Scientist: The target is ribosome-binding factor A from Candidatus Tectomicrobia, a protein that helps the small ribosomal subunit mature. The site covers a sheet of strands, a flanking helix and neighbouring loops. Our binder is an antibody Fv, numbered sequentially along each chain.

Target: MTSYRPARVGELIQAELAQLLLKELKDPRLELTTISHVEVAPDFHHARVYISRMGSAEDQENALAGFQRATGFIRGRLGKRLKLRYVPKLEFVIDTGIAYGVRISSILNELVPQEQDDDPET

Starting binder: VH: EVQLVESGGGLVQPGRSLRLSCAASGFTFSFYRMHWVRQAPGKGLEWVSGIGTSSDITDYADSVKGRFTISRDNAKNSLYLQMNSLRAEDTALYYCAKAFLVPGESLNFMDYWGQGTLVTVSS VL: DIQMTQSPSSLSASVGDRVTITCRASQSVDNRVNWFQHKPGKAPKLLIYGASNLQSGVPSRFSGSGSGTDFTLTISSLQPEDFATYYCQQDNFWLPYTFGQGTKLEIK

Computed backbone of the complex, before any changes:
């Protein structure tokens, strides 16, 4: 029951964030962003939010900053809409489209050129 | 090329403070979690502290909670460790490490490390 | 805290030998175990992440396996550059990261 609950809360947060992006978050830095996945810690105090953003590394960095600035507003809306007793702290993480051991679909690569951090060449 | 360069180590008396710095280059610093890991003389690796992509998500090993504070300045591509109330057992080589998160798999690992900065705490 | 216990603490081996190092977690960590190589005077180097995934640039003679509580690092044919100390390490969402105590691999 408890371990199943963090994954469920993650799904609910992901759905609500998608709605907020569509309807309420008007910061231009958040254009062309989607919420790819949300992971909730077992104690429900922290959540990791993966952000997919088409564009350059600068576009992705600006999107990350935009989400970080909006975290208070986002947490307030999540608390009200999901009726959570405790709204987790949110860590926003850029999904660069390049998995360390798994490549994300070439469809994403066709839509927007992606900048990567250096992979190790050791 | 990812580079992490630690500095600020030195010899210090017990009870005193030091601030370590790590200068990062070759990647977009703000995208990644960062960590401090230490190795005491003749001992193994010990994770010390980690910080999320923003400065308000932090974790600490029990041995340093309340004494050490991790922070970052994304504009300066820099990671910091403020070490207060130092003890002899804090003597170690301190490494800065960059983490990578695998999207969708929730794997989080330290893929690049600096060369370390030596902290010696002794009377 | 999750404790990681490595076995053996040290071993001696010859070039060409097959070597196995094990790591046991005090509770299940799923596949959240990484393996590092550490040579004196050098930064630690990631070998294996997520129990079994080989890091880019690491020779294929290194492999990892396991899940839950029991994990293994295998070197199929030792090379001279492989003499080092090896660490397993659990990574976790919010629990402290913990390393095993290390396994020193020495020339016989």
């Amino acid at each position: 029951m408890t371990s199943y609950r963090p994954a469920r809360v993650g799904e609910l947060i992901q759905a609500e964030l998608a709605q907020l992006l569509l309807k309420e978050l008007k910061d231009p830095r958040l254009e062309l962003t989607t919420i790819s996945h949300v992971e909730v810690a077992p104690d429900f105090h922290h959540a990791r939010v993966y952000i997919s953003r088409m564009g350059s590394a600068e576009d992705q960095e600006n999107a990350l900053a935009g989400f970080q600035r909006a975290t208070g507003f986002i947490r307030g809306r999540l608390g009200k809409r999901l009726k959570l007793r405790y709204v987790p702290k949110l860590e926003f993480v850029i999904d660069t489209g390049i998995a360390y051991g798994v490549r994300i679909s070439s469809i994403l690569n066709e839509l927007v050129p992606q900048e990567q951090d250096d992979d190790p060449e050791t | 090329e990812v580079q992490l360069v630690e500095s600020g180590g030195g010899l210090v008396q017990p009870g005193r403070s030091l601030r370590l710095s790590c200068a990062a280059s070759g990647f977009t610093f703000s995208f990644y979690r960062m960590h401090w890991v230490r190795q005491a003389p003749g001992k193994g690796l010990e994770w010390v502290s980690g910080i999320g992509t923003s400065s308000d998500i932090t974790d600490y090993a029990d041995s340093v909670k309340g004494r050490f504070t991790i922070s970052r300045d994304n504009a300066k591509n820099s990671l910091y460790l403020q070490m207060n109330s130092l003890r002899a057992e804090d003597t170690a080589l301190y490494y800065c490490a960059k983490a990578f998160l695998v999207p969708g798999e929730s794997l989080n690992f330290m893929d690049y490390w600096g060369q370390g900065t030596l902290v010696t705490v002794s009377s | 805290d999750i404790q990681m216990t490595q076995s053996p603490s040290s071993l001696s081996a010859s070039v060409g030998d097959r070597v196995t190092i094990t790591c046991r977690a005090s509770q299940s960590v799923d596949n959240r175990v990484n393996w590092f190589q550490h040579k004196p005077g050098k930064a630690p180097k990631l070998l294996i992440y997520g129990a079994s995934n080989l890091q880019s640039g690491v020779p294929s003679r290194f492999s990892g396996s396991g899940s839950g509580t029991d994990f293994t690092l295998t070197i199929s044919s030792l090379q001279p550059e492989d003499f080092a100390t090896y660490y397993c390490q659990q990574d976790n969402f919010w629990l402290p990261y913990t390393f095993g105590q290390g396994t020193k691999l020495e020339i016989k």

Colleague: Structures and binding effects alike are computed here, and only experiments could confirm them. Each mutant is compared with the reference, the best design so far.

Scientist: In CDR-H3, heavy Leu101 rests against target Arg48 and Val93, and heavy Glu105 grazes target Glu39. Light Asn31 has no steady contact. Evaluate heavy L101A and E105Q with light N31Y.

Colleague: Predicted affinity increases, making this the reference. Ala101 meets target Arg48 and Tyr50, Gln105 forms a backbone hydrogen bond with Glu39, and both Gln105 and light Tyr31 reach target Val102. Removing a negative charge near Glu39 may help, though no edit is isolated.

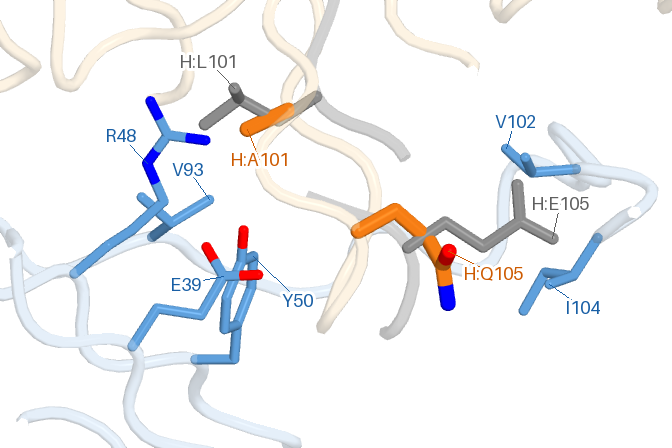
Heavy L101A and E105Q near target Glu39, Arg48, Tyr50 and Val102, with old side chains gray, new ones orange and target residues blue. Only one of the repeated predictions is pictured each time, with dashes for its possible hydrogen bonds; the description keeps to bonds found in a majority of the models.

Scientist: Heavy Pro103 lies against target Tyr50. What's the binding outcome of P103F?

Colleague: A large predicted reduction. The new ring touches target Ser36, His37 and Tyr50, but neighbouring CDR-H3 residues lose target Ile98 and Val102. Proline's rigidity probably helps shape this loop.

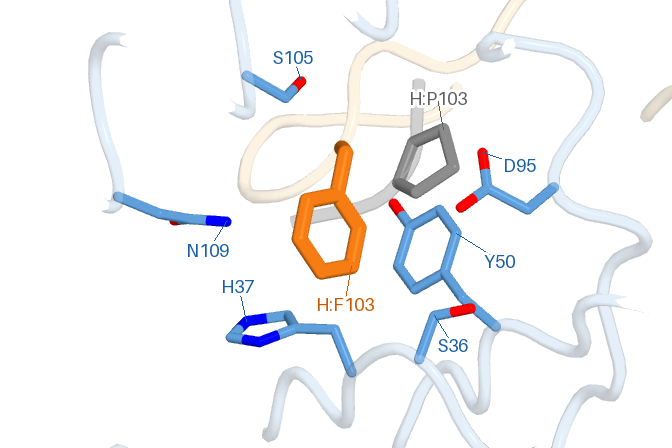
Heavy P103F beside target Ser36, His37 and Tyr50.

Scientist: Heavy Ala101 sits against target Arg48 and Tyr50. With A101V, would the binder hold on more firmly?

Colleague: No, less firmly, by prediction. Valine keeps those partners, but light Tyr31 loses target Val102. Space seems tight here, consistent with alanine succeeding leucine earlier.

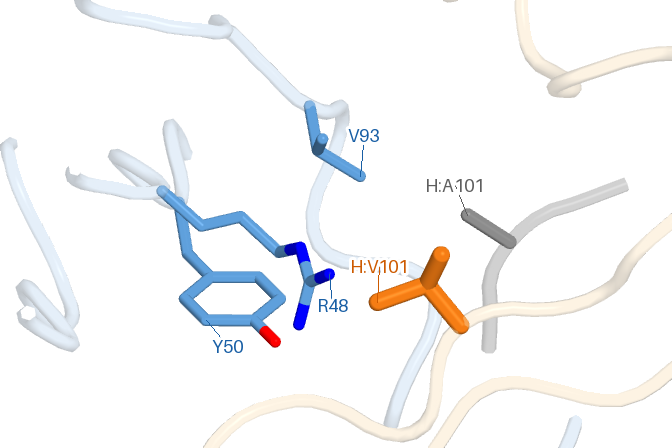
Heavy A101V beside target Arg48, Tyr50 and Val93.

Scientist: Heavy Arg33 forms a salt bridge with target Glu91 but lies near positive Arg48. Heavy Asp56 brushes target Lys89, and heavy Phe100 contacts target Ile98 and Tyr100. Could you check whether R33Q, D56S and F100Y make a stronger partner?

Colleague: No, a computationally equivalent one, so the reference stays. Gln33 sheds both attraction and repulsion, Ser56 has no steady contact, and the new tyrosine hydrogen-bonds to the backbone of target Ile98. Gains and losses may cancel.

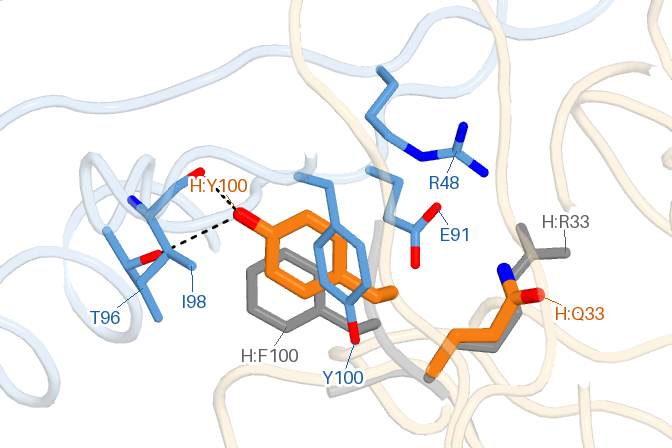
Heavy F100Y and R33Q with target Arg48, Glu91, Ile98 and Tyr100.

Scientist: Heavy Leu107 touches target Val102, and heavy Phe109 touches target Tyr100. Would the L107I, F109L mutant bind less well?

Colleague: Yes, it is expected to bind less well. Ile107 gains a backbone hydrogen bond with target Arg48, but Leu109 misses Tyr100, and several contacts with target Val102 disappear. A looser grip on that hydrophobic loop is the likely cost.

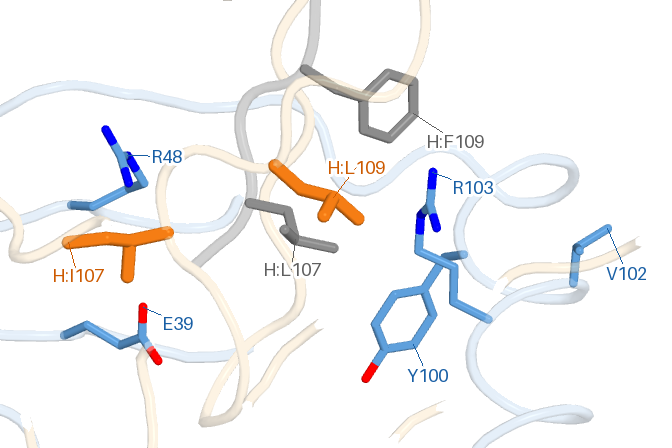
Heavy L107I and F109L with target Arg48, Tyr100 and Val102.

Scientist: Heavy Ile57, in CDR-H2, leans on target His46 and Lys89, while light Pro96 has no steady contact. Evaluate heavy I57L with light P96A.

Colleague: Computed affinity rises, and this becomes the reference. Leu57 and light Trp94 now meet target Glu91, and heavy Pro103 regains target Asp95, though some light-chain contacts go. Ala96 still has no steady partner, so any contribution from it is probably indirect.

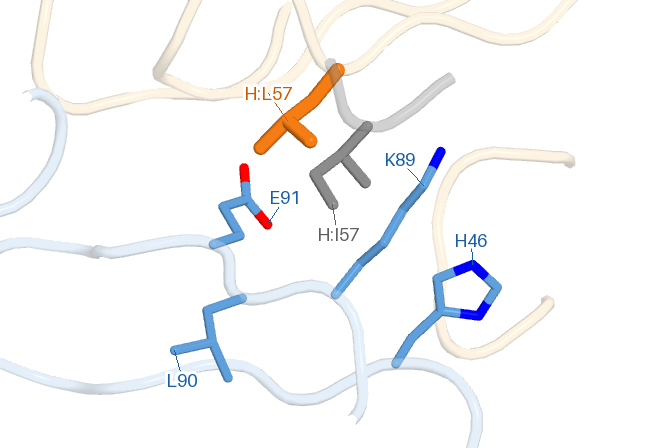
Heavy I57L near target His46, Lys89 and Glu91.

Scientist: Heavy Phe31, in CDR-H1, nestles against target Gln60, Glu61 and Ile94. Light Trp94 contacts target His46 and Glu91. What comes of heavy F31Y with light W94F?

Colleague: A large reduction in modelled binding. Tyr31 hydrogen-bonds to target Gln60 but leaves Glu61, while Phe94 moves to target Ala41, Pro42 and Asp43. Even similar rings can apparently settle differently, and either could be responsible.

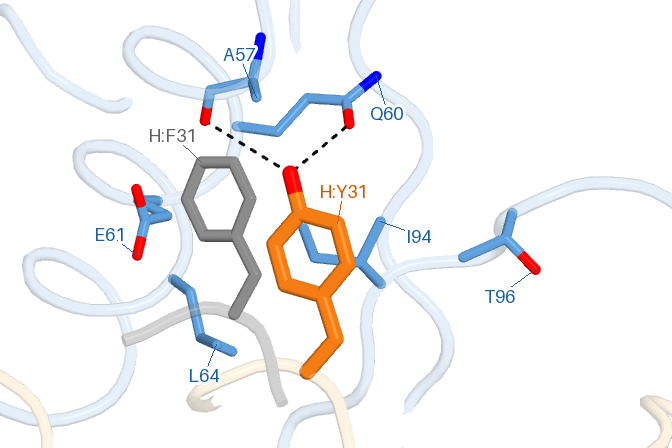
Heavy F31Y among target Gln60, Glu61, Ile94 and Thr96.

Scientist: Heavy Arg33 still pairs with target Glu91 while pressing against Arg48. Would R33E hold the target more firmly?

Colleague: Yes, the prediction is a firmer hold, giving a new reference. Glu33 forms a salt bridge with target Arg48, though it now has a like charge nearby in Glu91. Arg48 seems the more valuable partner.

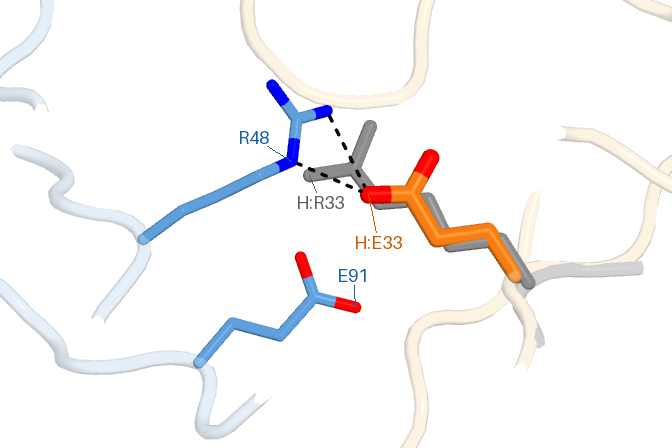
Heavy R33E beside target Arg48 and Glu91.

Scientist: Heavy Phe31 touches target Gln60, Glu61, Ile94 and Thr96, and heavy Pro103 touches target Tyr50 and Asp95. Light Tyr49, in the framework, rests on target Tyr100 and hydrogen-bonds to the backbone of Gly101. Do heavy F31Y and P103L with light Y49W give a stronger partner?

Colleague: No, a far weaker predicted one. The complex cannot be placed reliably, so there are no contacts to explain why.

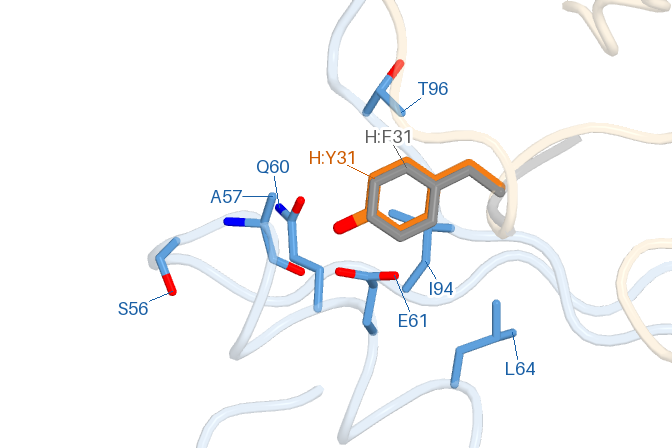
Heavy F31Y, laid onto the earlier design's pose, near target Gln60, Glu61 and Ile94.

Scientist: Heavy Ser30 hydrogen-bonds to target Glu61, heavy Glu33 pairs with target Arg48, and heavy Leu57 lies on target Lys89 and Glu91. Would S30T, E33R and L57F together bind less well?

Colleague: Yes, much less well in the predictions. Thr30 loses the hydrogen bond, and Arg33 again faces Arg48. Phe57 spreads onto target His46 and Leu90, but its CDR-H2 neighbours lose target Gln68. Undoing the charge reversal plausibly accounts for part of the drop.

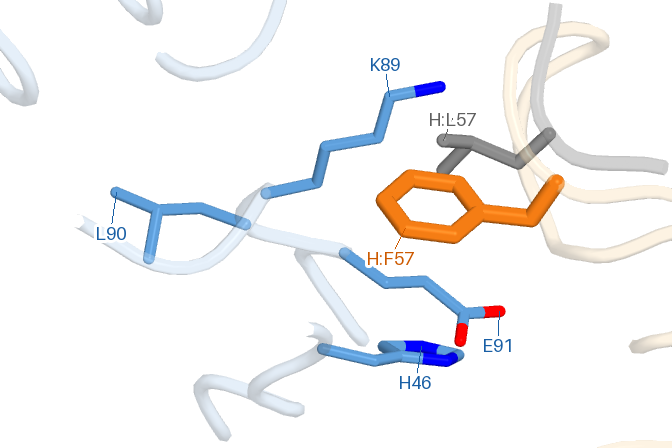
Heavy L57F against target His46, Lys89, Leu90 and Glu91.

Scientist: Heavy Glu33 has its bridge to target Arg48, heavy Phe109 contacts target Tyr100, and light Tyr31 contacts target Ile104. Evaluate heavy E33A and F109I with light Y31F.

Colleague: Predicted affinity falls sharply, and the binder shifts position. The salt bridge is gone, and neither Ile109 nor light Phe31 keeps a steady contact. Each loss may contribute.

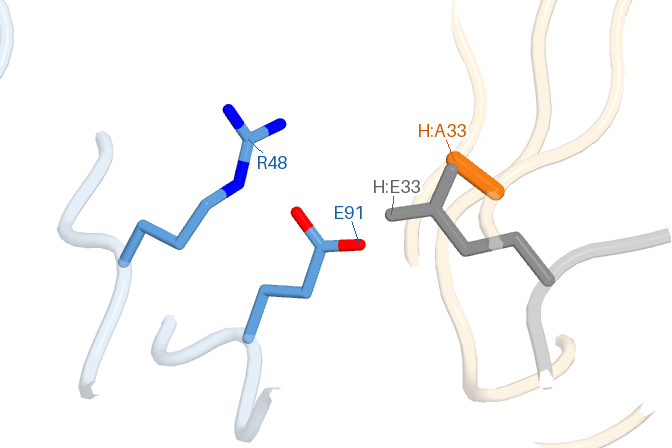
Heavy E33A near target Arg48 and Glu91.

Scientist: Heavy Pro103 meets target Tyr50 and Asp95, heavy Gln105 meets target Glu39 and Val102, and light Trp94 meets target His46. What's the outcome of heavy P103S and Q105K with light W94S?

Colleague: A reduction in expected binding. Ser94 hydrogen-bonds with target His46 and Arg48, but Ser103 loses Asp95, and Lys105 only skims Glu39 despite their opposite charges. The new bonds apparently cannot make up for a disturbed CDR-H3.

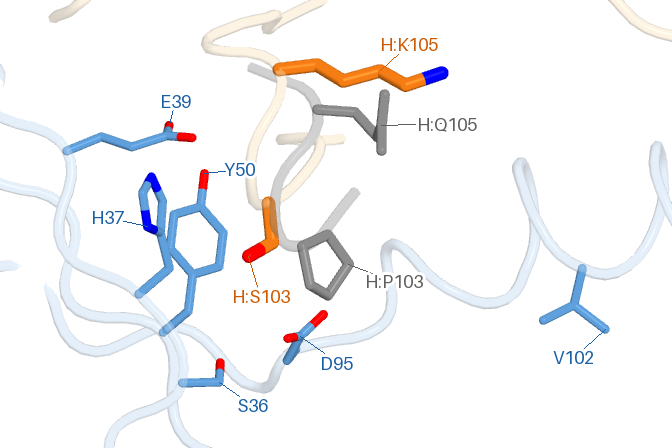
Heavy P103S and Q105K with target Glu39, Tyr50, Asp95 and Val102.

Scientist: Heavy Leu57 covers target Lys89 and Glu91, while heavy Leu107 and Phe109 contact target Val102 and Tyr100, respectively. Would L57V, L107F and F109V tighten the hold?

Colleague: No, the modelled hold is far looser, and the binder sits differently. Val57 keeps only Glu91, Phe107 just grazes target Tyr50, and Val109 misses Tyr100. Leucine and isoleucine miss it too, suggesting that this contact needs the ring's reach.

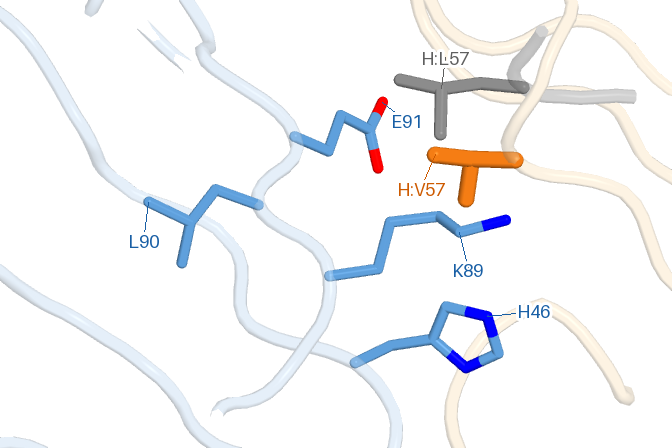
Heavy L57V near target Lys89 and Glu91.

Scientist: Heavy Thr53, in CDR-H2, lies against target Glu91 and makes hydrogen bonds involving backbone atoms with Gln68, Glu91 and Phe92. Does T53G give a stronger partner?

Colleague: No, a much weaker one is predicted. Glycine keeps only the backbone bond with Glu91. Threonine probably anchors the loop to this strand, with its hydroxyl bonding to the backbone of target Phe92.

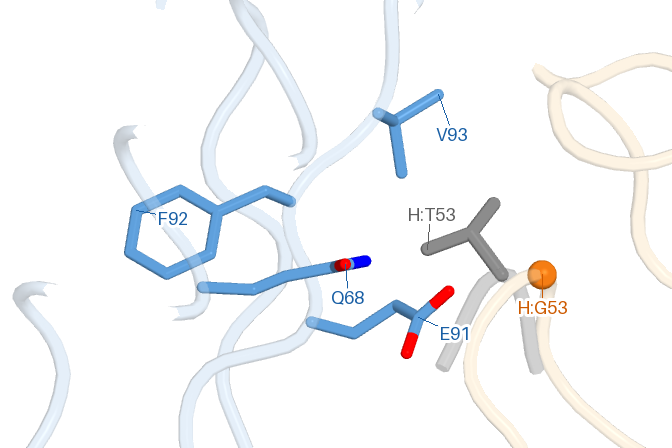
Heavy T53G beside target Gln68, Glu91 and Phe92.

Scientist: Light Ser52, in CDR-L2, hydrogen-bonds to the backbone of target Arg103. Would S52I bind less well?

Colleague: No, about as well by computation, so the reference stays. Isoleucine trades the hydrogen bond for packing against target Arg103 and Ser105, apparently an even exchange.

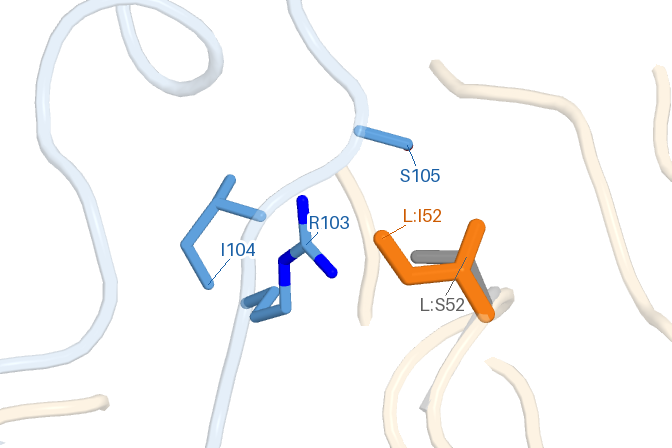
Light S52I beside target Arg103, Ile104 and Ser105.

Scientist: Which design is best overall?

Colleague: The one carrying heavy R33E, I57L, L101A and E105Q with light N31Y and P96A. It is predicted to bind far better than the start, with a confidently modelled interface.

Final binder: VH: EVQLVESGGGLVQPGRSLRLSCAASGFTFSFYEMHWVRQAPGKGLEWVSGIGTSSDLTDYADSVKGRFTISRDNAKNSLYLQMNSLRAEDTALYYCAKAFAVPGQSLNFMDYWGQGTLVTVSS VL: DIQMTQSPSSLSASVGDRVTITCRASQSVDYRVNWFQHKPGKAPKLLIYGASNLQSGVPSRFSGSGSGTDFTLTISSLQPEDFATYYCQQDNFWLAYTFGQGTKLEIK

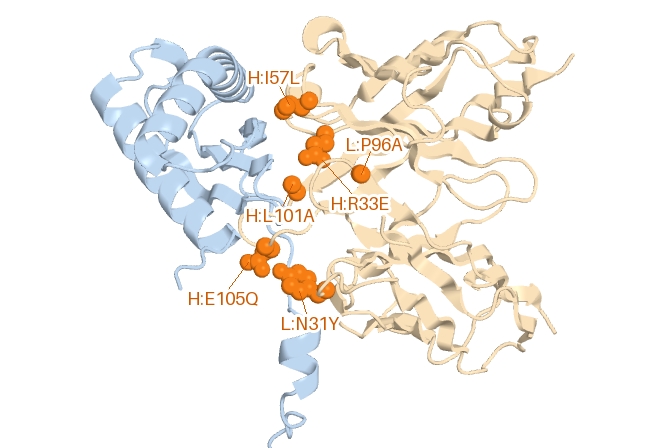
The final complex, with the target pale blue, the binder pale orange and side chains that differ from the start as orange spheres.

Scientist: What does this target want from a binder?

Colleague: On the target's strands, the predictions favor glutamate at heavy 33 facing Arg48, threonine at heavy 53 bonding to Phe92, a small alanine at heavy 101, and proline at heavy 103 against Tyr50. Each is supported by a single-edit comparison.

Combined edits give less certain support to heavy Phe31 by the target helix, heavy Leu57 over target Lys89 and Glu91, and neutral heavy Gln105 near target Glu39. They also favor covering the target loop from Tyr100 to Ile104 with heavy Leu107, heavy Phe109 and light Tyr31. Light 52 accepts serine or isoleucine.

The predictions argue against arginine at heavy 33, extra bulk at heavy 101 or 103, removing the side chain at heavy 53, and probably losing the ring at heavy 109. They seldom reward a new contact that comes at the expense of established ones.